# Side-chain replacements in a nanobody directed at VapC

A binder to this site on the ribonuclease VapC from Alicyclobacillus faced a mixed chemical problem. The largely helical surface placed leucine, isoleucine and alanine beside acidic and basic side chains, so covering its nonpolar parts risked cutting nearby charges off from water. All structures and binding effects described here were computational predictions, not experimental measurements.

Target sequence: MSKSVHPSEMWVDSNVLLRLITGDPPKQAEEVAQLAEYLDRGLVSLRVPAIVFAELCWVLESFYGKHPTEIAKVLEQLTEVKGLEIEEKEIVLEALRDFDEQHVDYIDAYIAAKARHSKCPTVLTWNQKHFRRLQVGHVTPGDVLRSGE

Starting nanobody sequence: QVQLQESGGGLVQAGGSLRLSCAASGRTISDLNMGWFRKAPGKEREFVAAIMAFGDRIYYADSVKGRFAFSRDNAKNTVYLQMNSLKPEDTAVYYCVATENGLYRLPLSSGYDYWGQGTQVTVSS

Predicted starting complex, target first:
Amino acid sequence: MSKSVHPSEMWVDSNVLLRLITGDPPKQAEEVAQLAEYLDRGLVSLRVPAIVFAELCWVLESFYGKHPTEIAKVLEQLTEVKGLEIEEKEIVLEALRDFDEQHVDYIDAYIAAKARHSKCPTVLTWNQKHFRRLQVGHVTPGDVLRSGE
Amino acid sequence: QVQLQESGGGLVQAGGSLRLSCAASGRTISDLNMGWFRKAPGKEREFVAAIMAFGDRIYYADSVKGRFAFSRDNAKNTVYLQMNSLKPEDTAVYYCVATENGLYRLPLSSGYDYWGQGTQVTVSS
Repeated sequence: MSKSVHPSEMWVDSNVLLRLITGDPPKQAEEVAQLAEYLDRGLVSLRVPAIVFAELCWVLESFYGKHPTEIAKVLEQLTEVKGLEIEEKEIVLEALRDFDEQHVDYIDAYIAAKARHSKCPTVLTWNQKHFRRLQVGHVTPGDVLRSGE
Repeated sequence: QVQLQESGGGLVQAGGSLRLSCAASGRTISDLNMGWFRKAPGKEREFVAAIMAFGDRIYYADSVKGRFAFSRDNAKNTVYLQMNSLKPEDTAVYYCVATENGLYRLPLSSGYDYWGQGTQVTVSS
């Protein structure tokens, strides 16, 4: 039992979010359910780093065997949870949509979204097919080196 | 909007079995956290069993673990509760429950937005 001042806002790591989504493992199930209730009641506010979504996509696809459509759906729902403050929410949502619809890795979709929302809308890459599907300017290292002559 | 329809309740002797069904409409059950709660006269609603939409683990209340088996059939958009080794203490109205909220809150009745009308299970000694 504690009588300390409750922080109203803190950062959250990917493992806590994964538990909130899955309820795994069972030994933490009660605490996770109570945390979700605290979020709904506005008793805590959790800041979610944008990079966490890349890890969540990878874990849910590689470890849980989920399809990108299912992953995008649950992670989009996560961005709407009361009490979660999503870093770069517009960019994250755009990347999740492309991850689902354009059949690209989430990190490529995120990079493309960052570039489109920036002053430097060109991506250096060897993966021209994926970045063409993502409709963002792109060049290869070879292109850069030839132009530097 | 999700609609839930329970069936399969009834009167059974102690030691017997029943299978409850819950047909869902409005949403595919693969998108829902789903489960069962029960309400006995004079008691608060009690968690029985549930599954996360995004997961394969089924969670059971300690009082029913080993006796009840929760399952789902995505093709029929239906979940089931197989109840074996029934005891008089299992007598209750059983409610099918669901929510679109993806967070883990399965043991909490406040975590479910949609509730069926309930089906009576009566276990005689």

Residues were numbered sequentially along each chain, not by an antibody convention. Each step altered the working design, meaning the best nanobody up to that point, and was compared with it.

## The middle of CDR3 and the tip of CDR2

The first step changed Arg105 to Gly in the binder's CDR3. The arginine had rested against target Ala36 and formed a salt bridge with Asp40. The change was predicted to hurt binding. No reliable bound arrangement emerged, plausibly because glycine removed the charge pairing and loosened the loop.

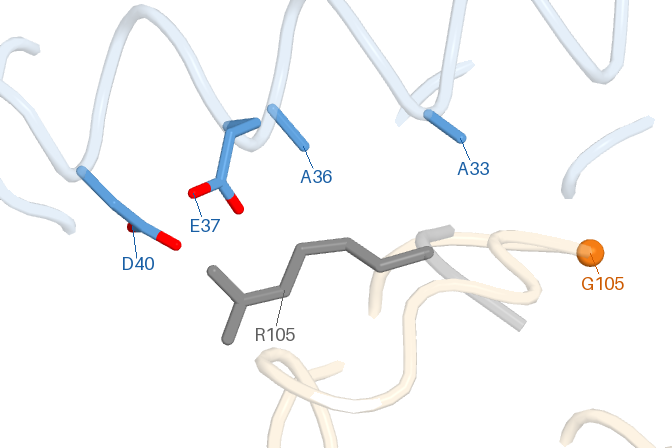
Arg105 to Gly, laid onto the earlier pose near target Ala36 and Asp40, with the old side chain gray, the new one orange and target residues blue. Throughout, dashed lines are the polar contacts of just the one model drawn; the description keeps to bonds found in a majority of the models.

Next, Leu103 to Val was examined. This CDR3 leucine had touched target Leu20, Ala36 and Val81. Predicted binding was diminished, and the variant could not be placed with confidence. Valine is also nonpolar, but it is shorter and branches next to the backbone, so it may not have reached this patch.

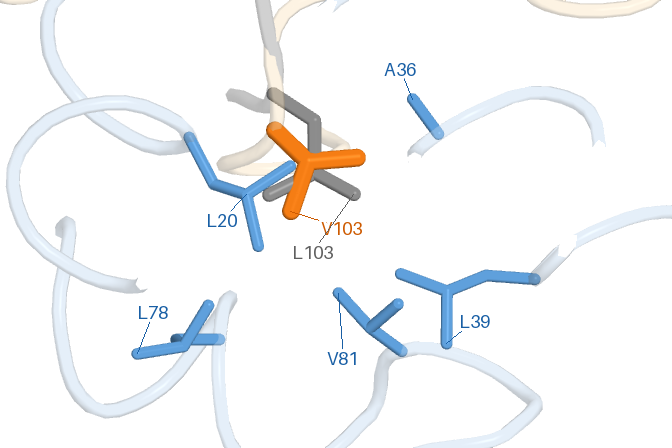
Leu103 to Val beside target Leu20, Ala36, Leu78 and Val81.

In CDR2, Phe54 to Lys replaced a ring nestled among target Ile21, Leu60, Lys66, Glu70 and Val74. Carrying lysine, the binder was expected to attach less firmly. Its position became uncertain. Although Glu70 offered an opposite charge, a flexible, charged chain was probably a poor substitute for a flat hydrophobic ring.

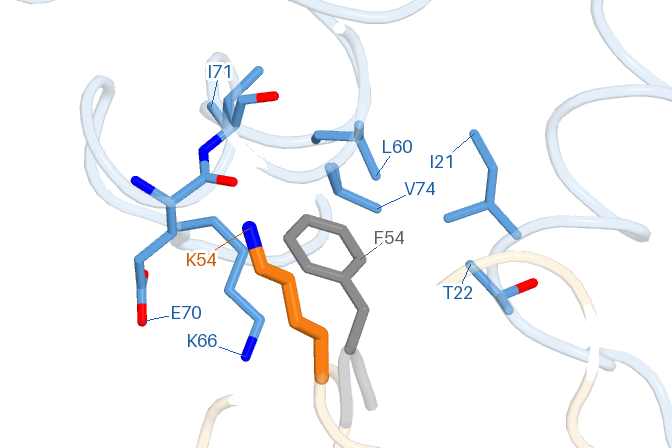
Phe54 to Lys, laid onto the earlier pose among target Ile21, Leu60, Lys66, Glu70 and Val74.

Tyr104 to Arg altered a CDR3 residue that had lain against target Gly23, Ala29, Val32 and Ala33, with a hydrogen bond between its backbone and that of Leu20. The replacement hurt predicted binding and left no dependable model of the complex. These small, nonpolar neighbours presumably offered little compensation for burying a charge.

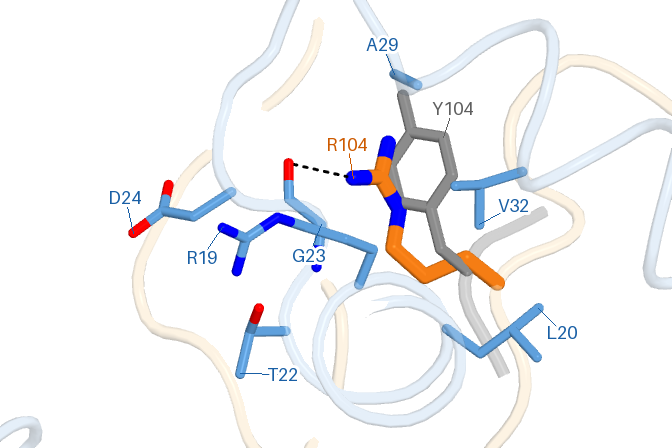
Tyr104 to Arg near target Arg19, Leu20, Gly23, Ala29 and Val32.

Tyr104 to Lys was then examined at the same ring, over the target's Gly23 and Ala29. Computed binding was diminished, again without a well-defined placement. Lysine could in principle keep the backbone hydrogen bond, which suggested that the side chain itself mattered.

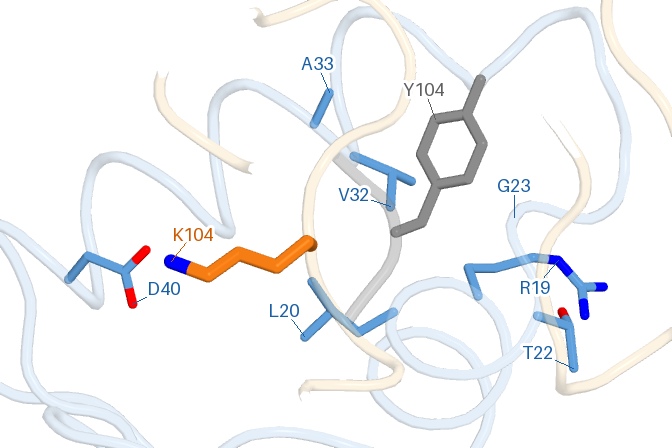
Tyr104 to Lys, laid onto the earlier pose near target Leu20, Gly23, Val32 and Ala33.

Further along CDR3, Ser110 to Gly removed a residue that had hydrogen-bonded to target Glu37. With glycine there, the binder was predicted to hold less firmly. How it would sit was unresolved. Loss of the hydroxyl, added backbone freedom or both could have been responsible.

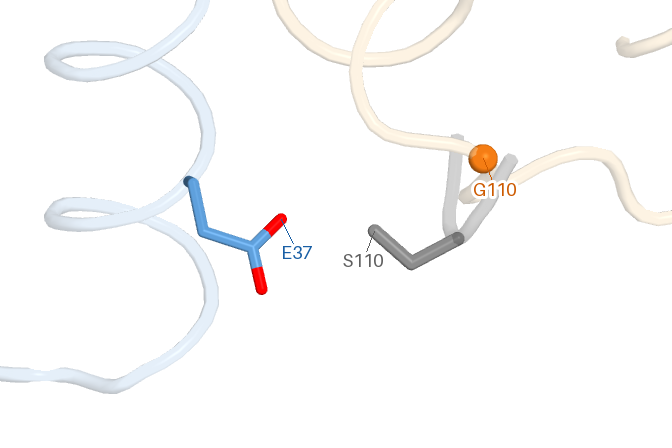
Ser110 to Gly, laid onto the earlier pose beside target Glu37.

Tyr104 to Leu put an uncharged, branched side chain where the ring had covered target Gly23, Ala29, Val32 and Ala33. This change hurt binding in the prediction, and no trustworthy complex was obtained. Charge alone therefore could not explain the results at this position; the shallow surface seemed to favor a flat aromatic ring.

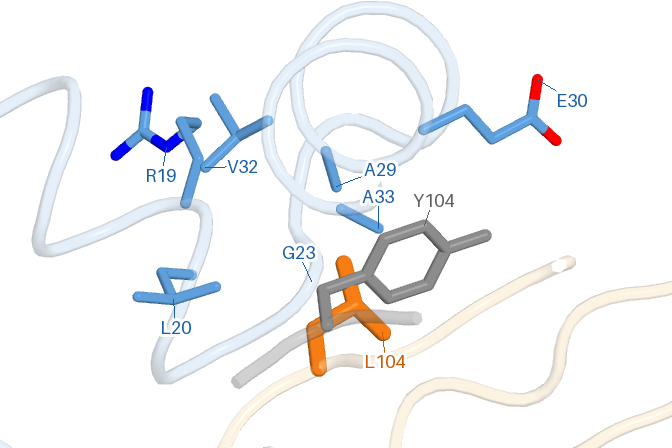
Tyr104 to Leu near target Leu20, Gly23, Ala29, Val32 and Ala33.

Arg105 to Ser was examined next, at the salt bridge to target Asp40. Modelled binding was diminished, and the orientation remained in doubt. Serine is less flexible than glycine yet also fell short, pointing to arginine's reach and charge as the likely missing features. The starting nanobody remained the working design.

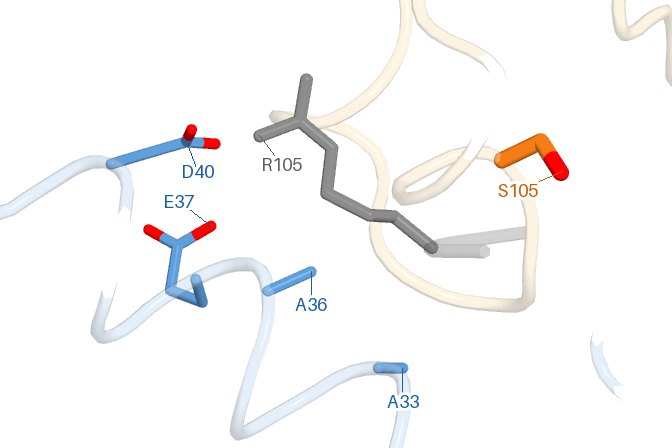
Arg105 to Ser, laid onto the earlier pose near target Ala36 and Asp40.

## CDR3 position 102 and the CDR2 ring

Gly102 to Leu added a side chain where the binder had only grazed target Leu20 and Ile21. Carrying leucine, it was predicted to attach far more firmly, and this variant became the working design. Leu102 lay against target Lys73 and Gln77, with a backbone hydrogen bond to the latter. The binder's adjacent Leu103 exchanged Ala36 and Val81 for Ile21 and Leu78. Leucine probably covered the hydrocarbon stems of the two polar target residues while reseating the loop.

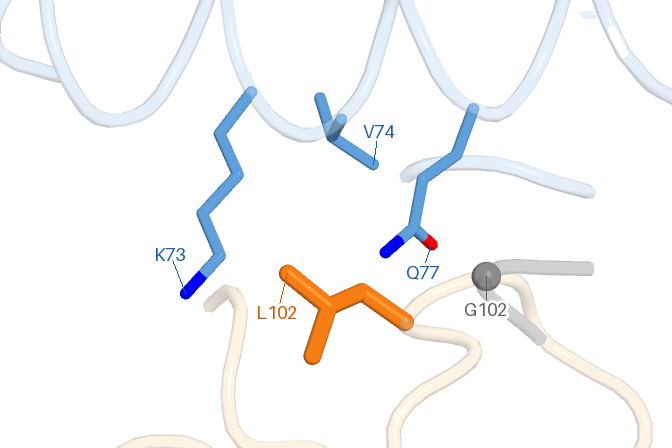
Gly102 to Leu beside target Lys73, Val74 and Gln77.

Phe54 to Tyr added a hydroxyl to the ring enclosed by target Ile21, Leu60, Lys66, Glu70 and Val74. The change was predicted to hurt binding. Tyrosine touched the same residues, so the contacts did not explain the decline. As with lysine, a polar group may have been costly to bury here.

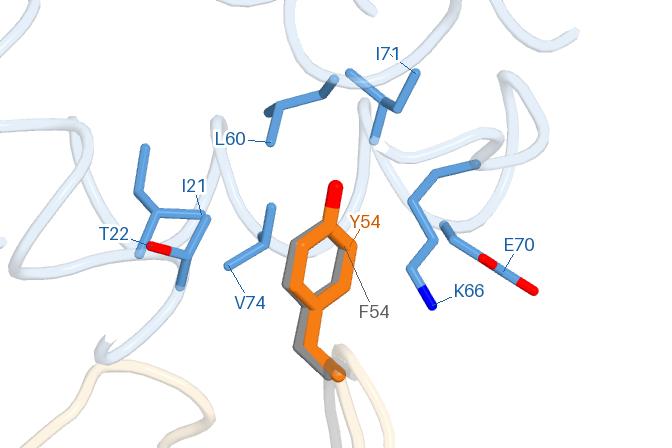
Phe54 to Tyr among target Ile21, Leu60, Lys66, Glu70 and Val74.

Leu102 to Val was then examined, shortening the side chain that met target Lys73 and Gln77. Predicted binding was greatly diminished. Valine touched Val74 and Gln77 but lost Lys73, and the backbone hydrogen bonds to Gln77 from binder positions 100 and 102 disappeared. Leu103 returned to Ala36 and Val81. Leucine's extra length appeared necessary for the more favorable loop arrangement, and it was kept.

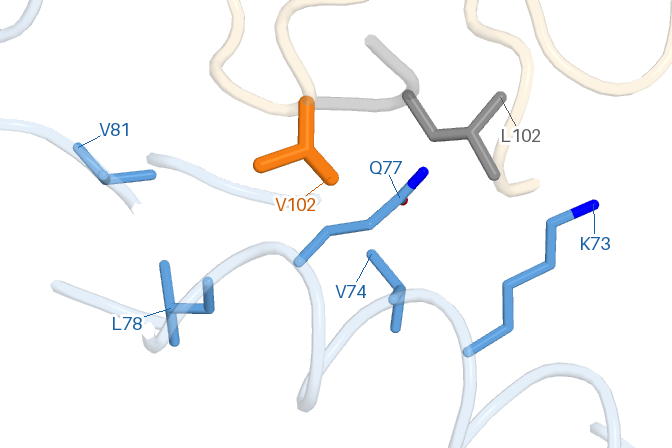
Leu102 to Val near target Lys73, Val74, Gln77 and Leu78.

## The flanks of CDR2 and the latter part of CDR3

One step combined Gly55 to Ile with Tyr104 to Phe. The CDR2 glycine had brushed target Lys66, while the tyrosine had covered Leu20, Gly23, Ala29 and Ala33. Carrying both replacements, the binder was expected to attach more firmly, and both entered the working design.

Ile55 reached target Thr22 and Tyr64. Phe104 kept the backbone bond to Leu20 and lay over Gly23, Ala29, Val32 and Ala33. Elsewhere, binder Asn101 gained a hydrogen bond to Asp40 and the Phe54 backbone gained one to Lys66, although Phe54 lost touch with Ile21. Added nonpolar contact with the ring preserved was a plausible explanation, but neither replacement could be credited alone.

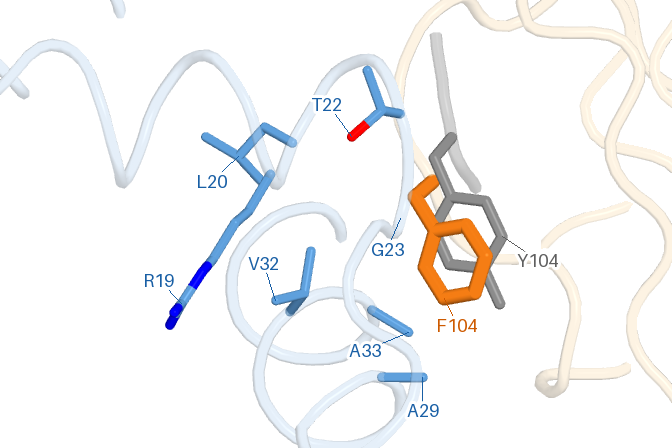
Tyr104 to Phe near target Leu20, Gly23, Ala29, Val32 and Ala33.

Met52 to Asn changed a CDR2 side chain that had leaned on target Ile21 and Thr22. The replacement hurt computed binding. Asparagine hydrogen-bonded to the backbone of both residues, but the binder lost the Asp31 salt bridge to Lys73 and the hydrogen bonds from Tyr59 to Gly23 and from Asn101 to Asp40. The new bonds apparently did not repay these losses and the removal of methionine's nonpolar surface.

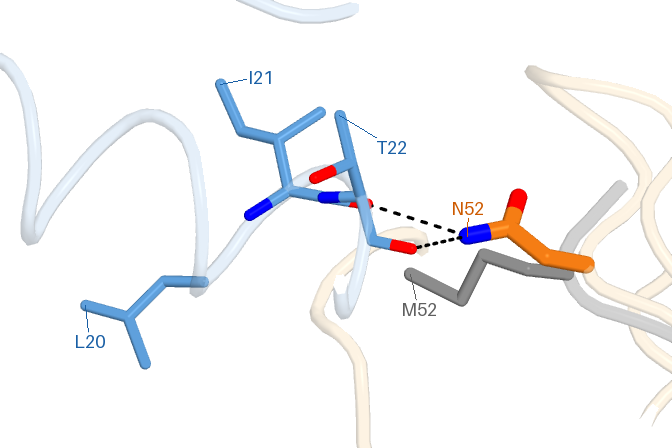
Met52 to Asn beside target Leu20, Ile21 and Thr22.

Arg105 to Phe and Leu108 to Trp were examined together. The arginine had met target Ala36 and paired with Asp40, and the leucine had touched Ala33. Predicted binding was sharply diminished. Phe105 made no lasting contact, Trp108 only skimmed Glu30, and binder Tyr59 lost its hold on Gly23 and Pro26. Losing the salt bridge fitted the earlier results at position 105, although the bulky tryptophan could also have contributed.

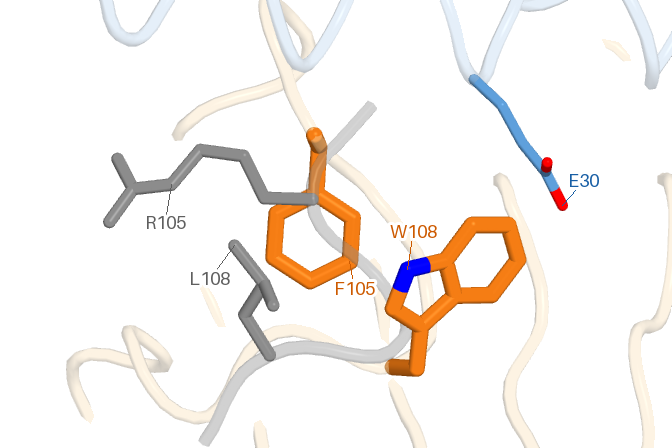
Arg105 to Phe and Leu108 to Trp near target Glu30, with the old binder laid onto the new pose.

Ser109 to Leu altered a CDR3 residue that had no consistent contact with the target. Carrying it, the binder was predicted to attach more firmly, and the replacement was retained. Leu109 also stayed clear of the target. Contacts returned between binder Phe54 and Ile21, Leu102 and Lys73, and the Glu100 backbone and Gln77, while others, including the Asp31 salt bridge, were lost. Direct contact could not explain the gain; an effect on loop shape was possible.

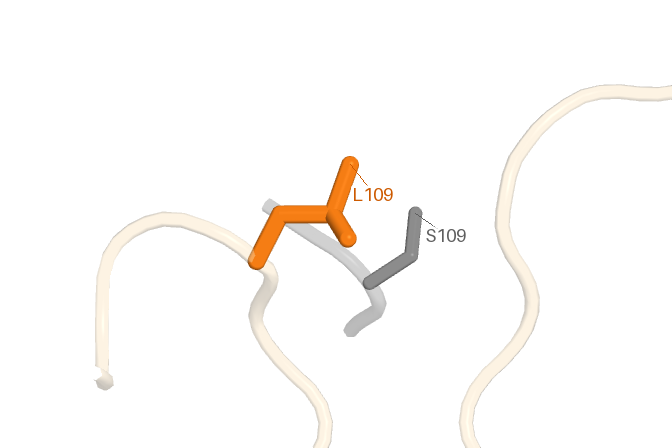
Ser109 to Leu, with no target residue close enough to be drawn.

## The assembled interface

The best design overall carried Gly55 to Ile, Gly102 to Leu, Tyr104 to Phe and Ser109 to Leu. Its predicted binding was far better than that of the starting nanobody, and its interface was modelled with confidence, although Ile55 was no longer among the steady contacts.

Final sequence: QVQLQESGGGLVQAGGSLRLSCAASGRTISDLNMGWFRKAPGKEREFVAAIMAFIDRIYYADSVKGRFAFSRDNAKNTVYLQMNSLKPEDTAVYYCVATENLLFRLPLLSGYDYWGQGTQVTVSS

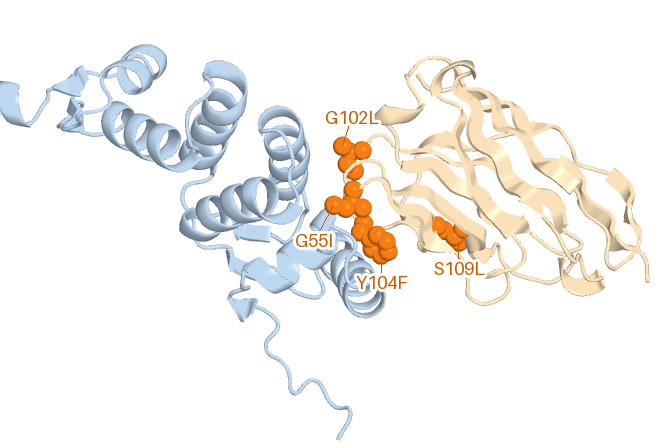
The whole final complex, with the target pale blue, the binder pale orange and side chains that differ from the start as orange spheres.

The predictions favored a nonpolar centre. Binder position 54 suited phenylalanine against target Ile21, Leu60 and Val74, and position 104 suited an aromatic ring over Gly23 and Ala29. Leucine was preferred at 102, along Lys73 and Gln77, and at 103, against Leu20, Ile21 and Leu78. Methionine was preferred at 52, beside Thr22.

Around this centre, the predictions favored keeping polar partners for the target's acids: Arg105 for Asp40 and Ser110 for Glu37. Arg57 also paired with Asp24 but was never varied. The choices to avoid were valine at 102 or 103, polar groups at 52 or 54, nonaromatic side chains at 104, and replacements that gave up the partners of Asp40 or Glu37.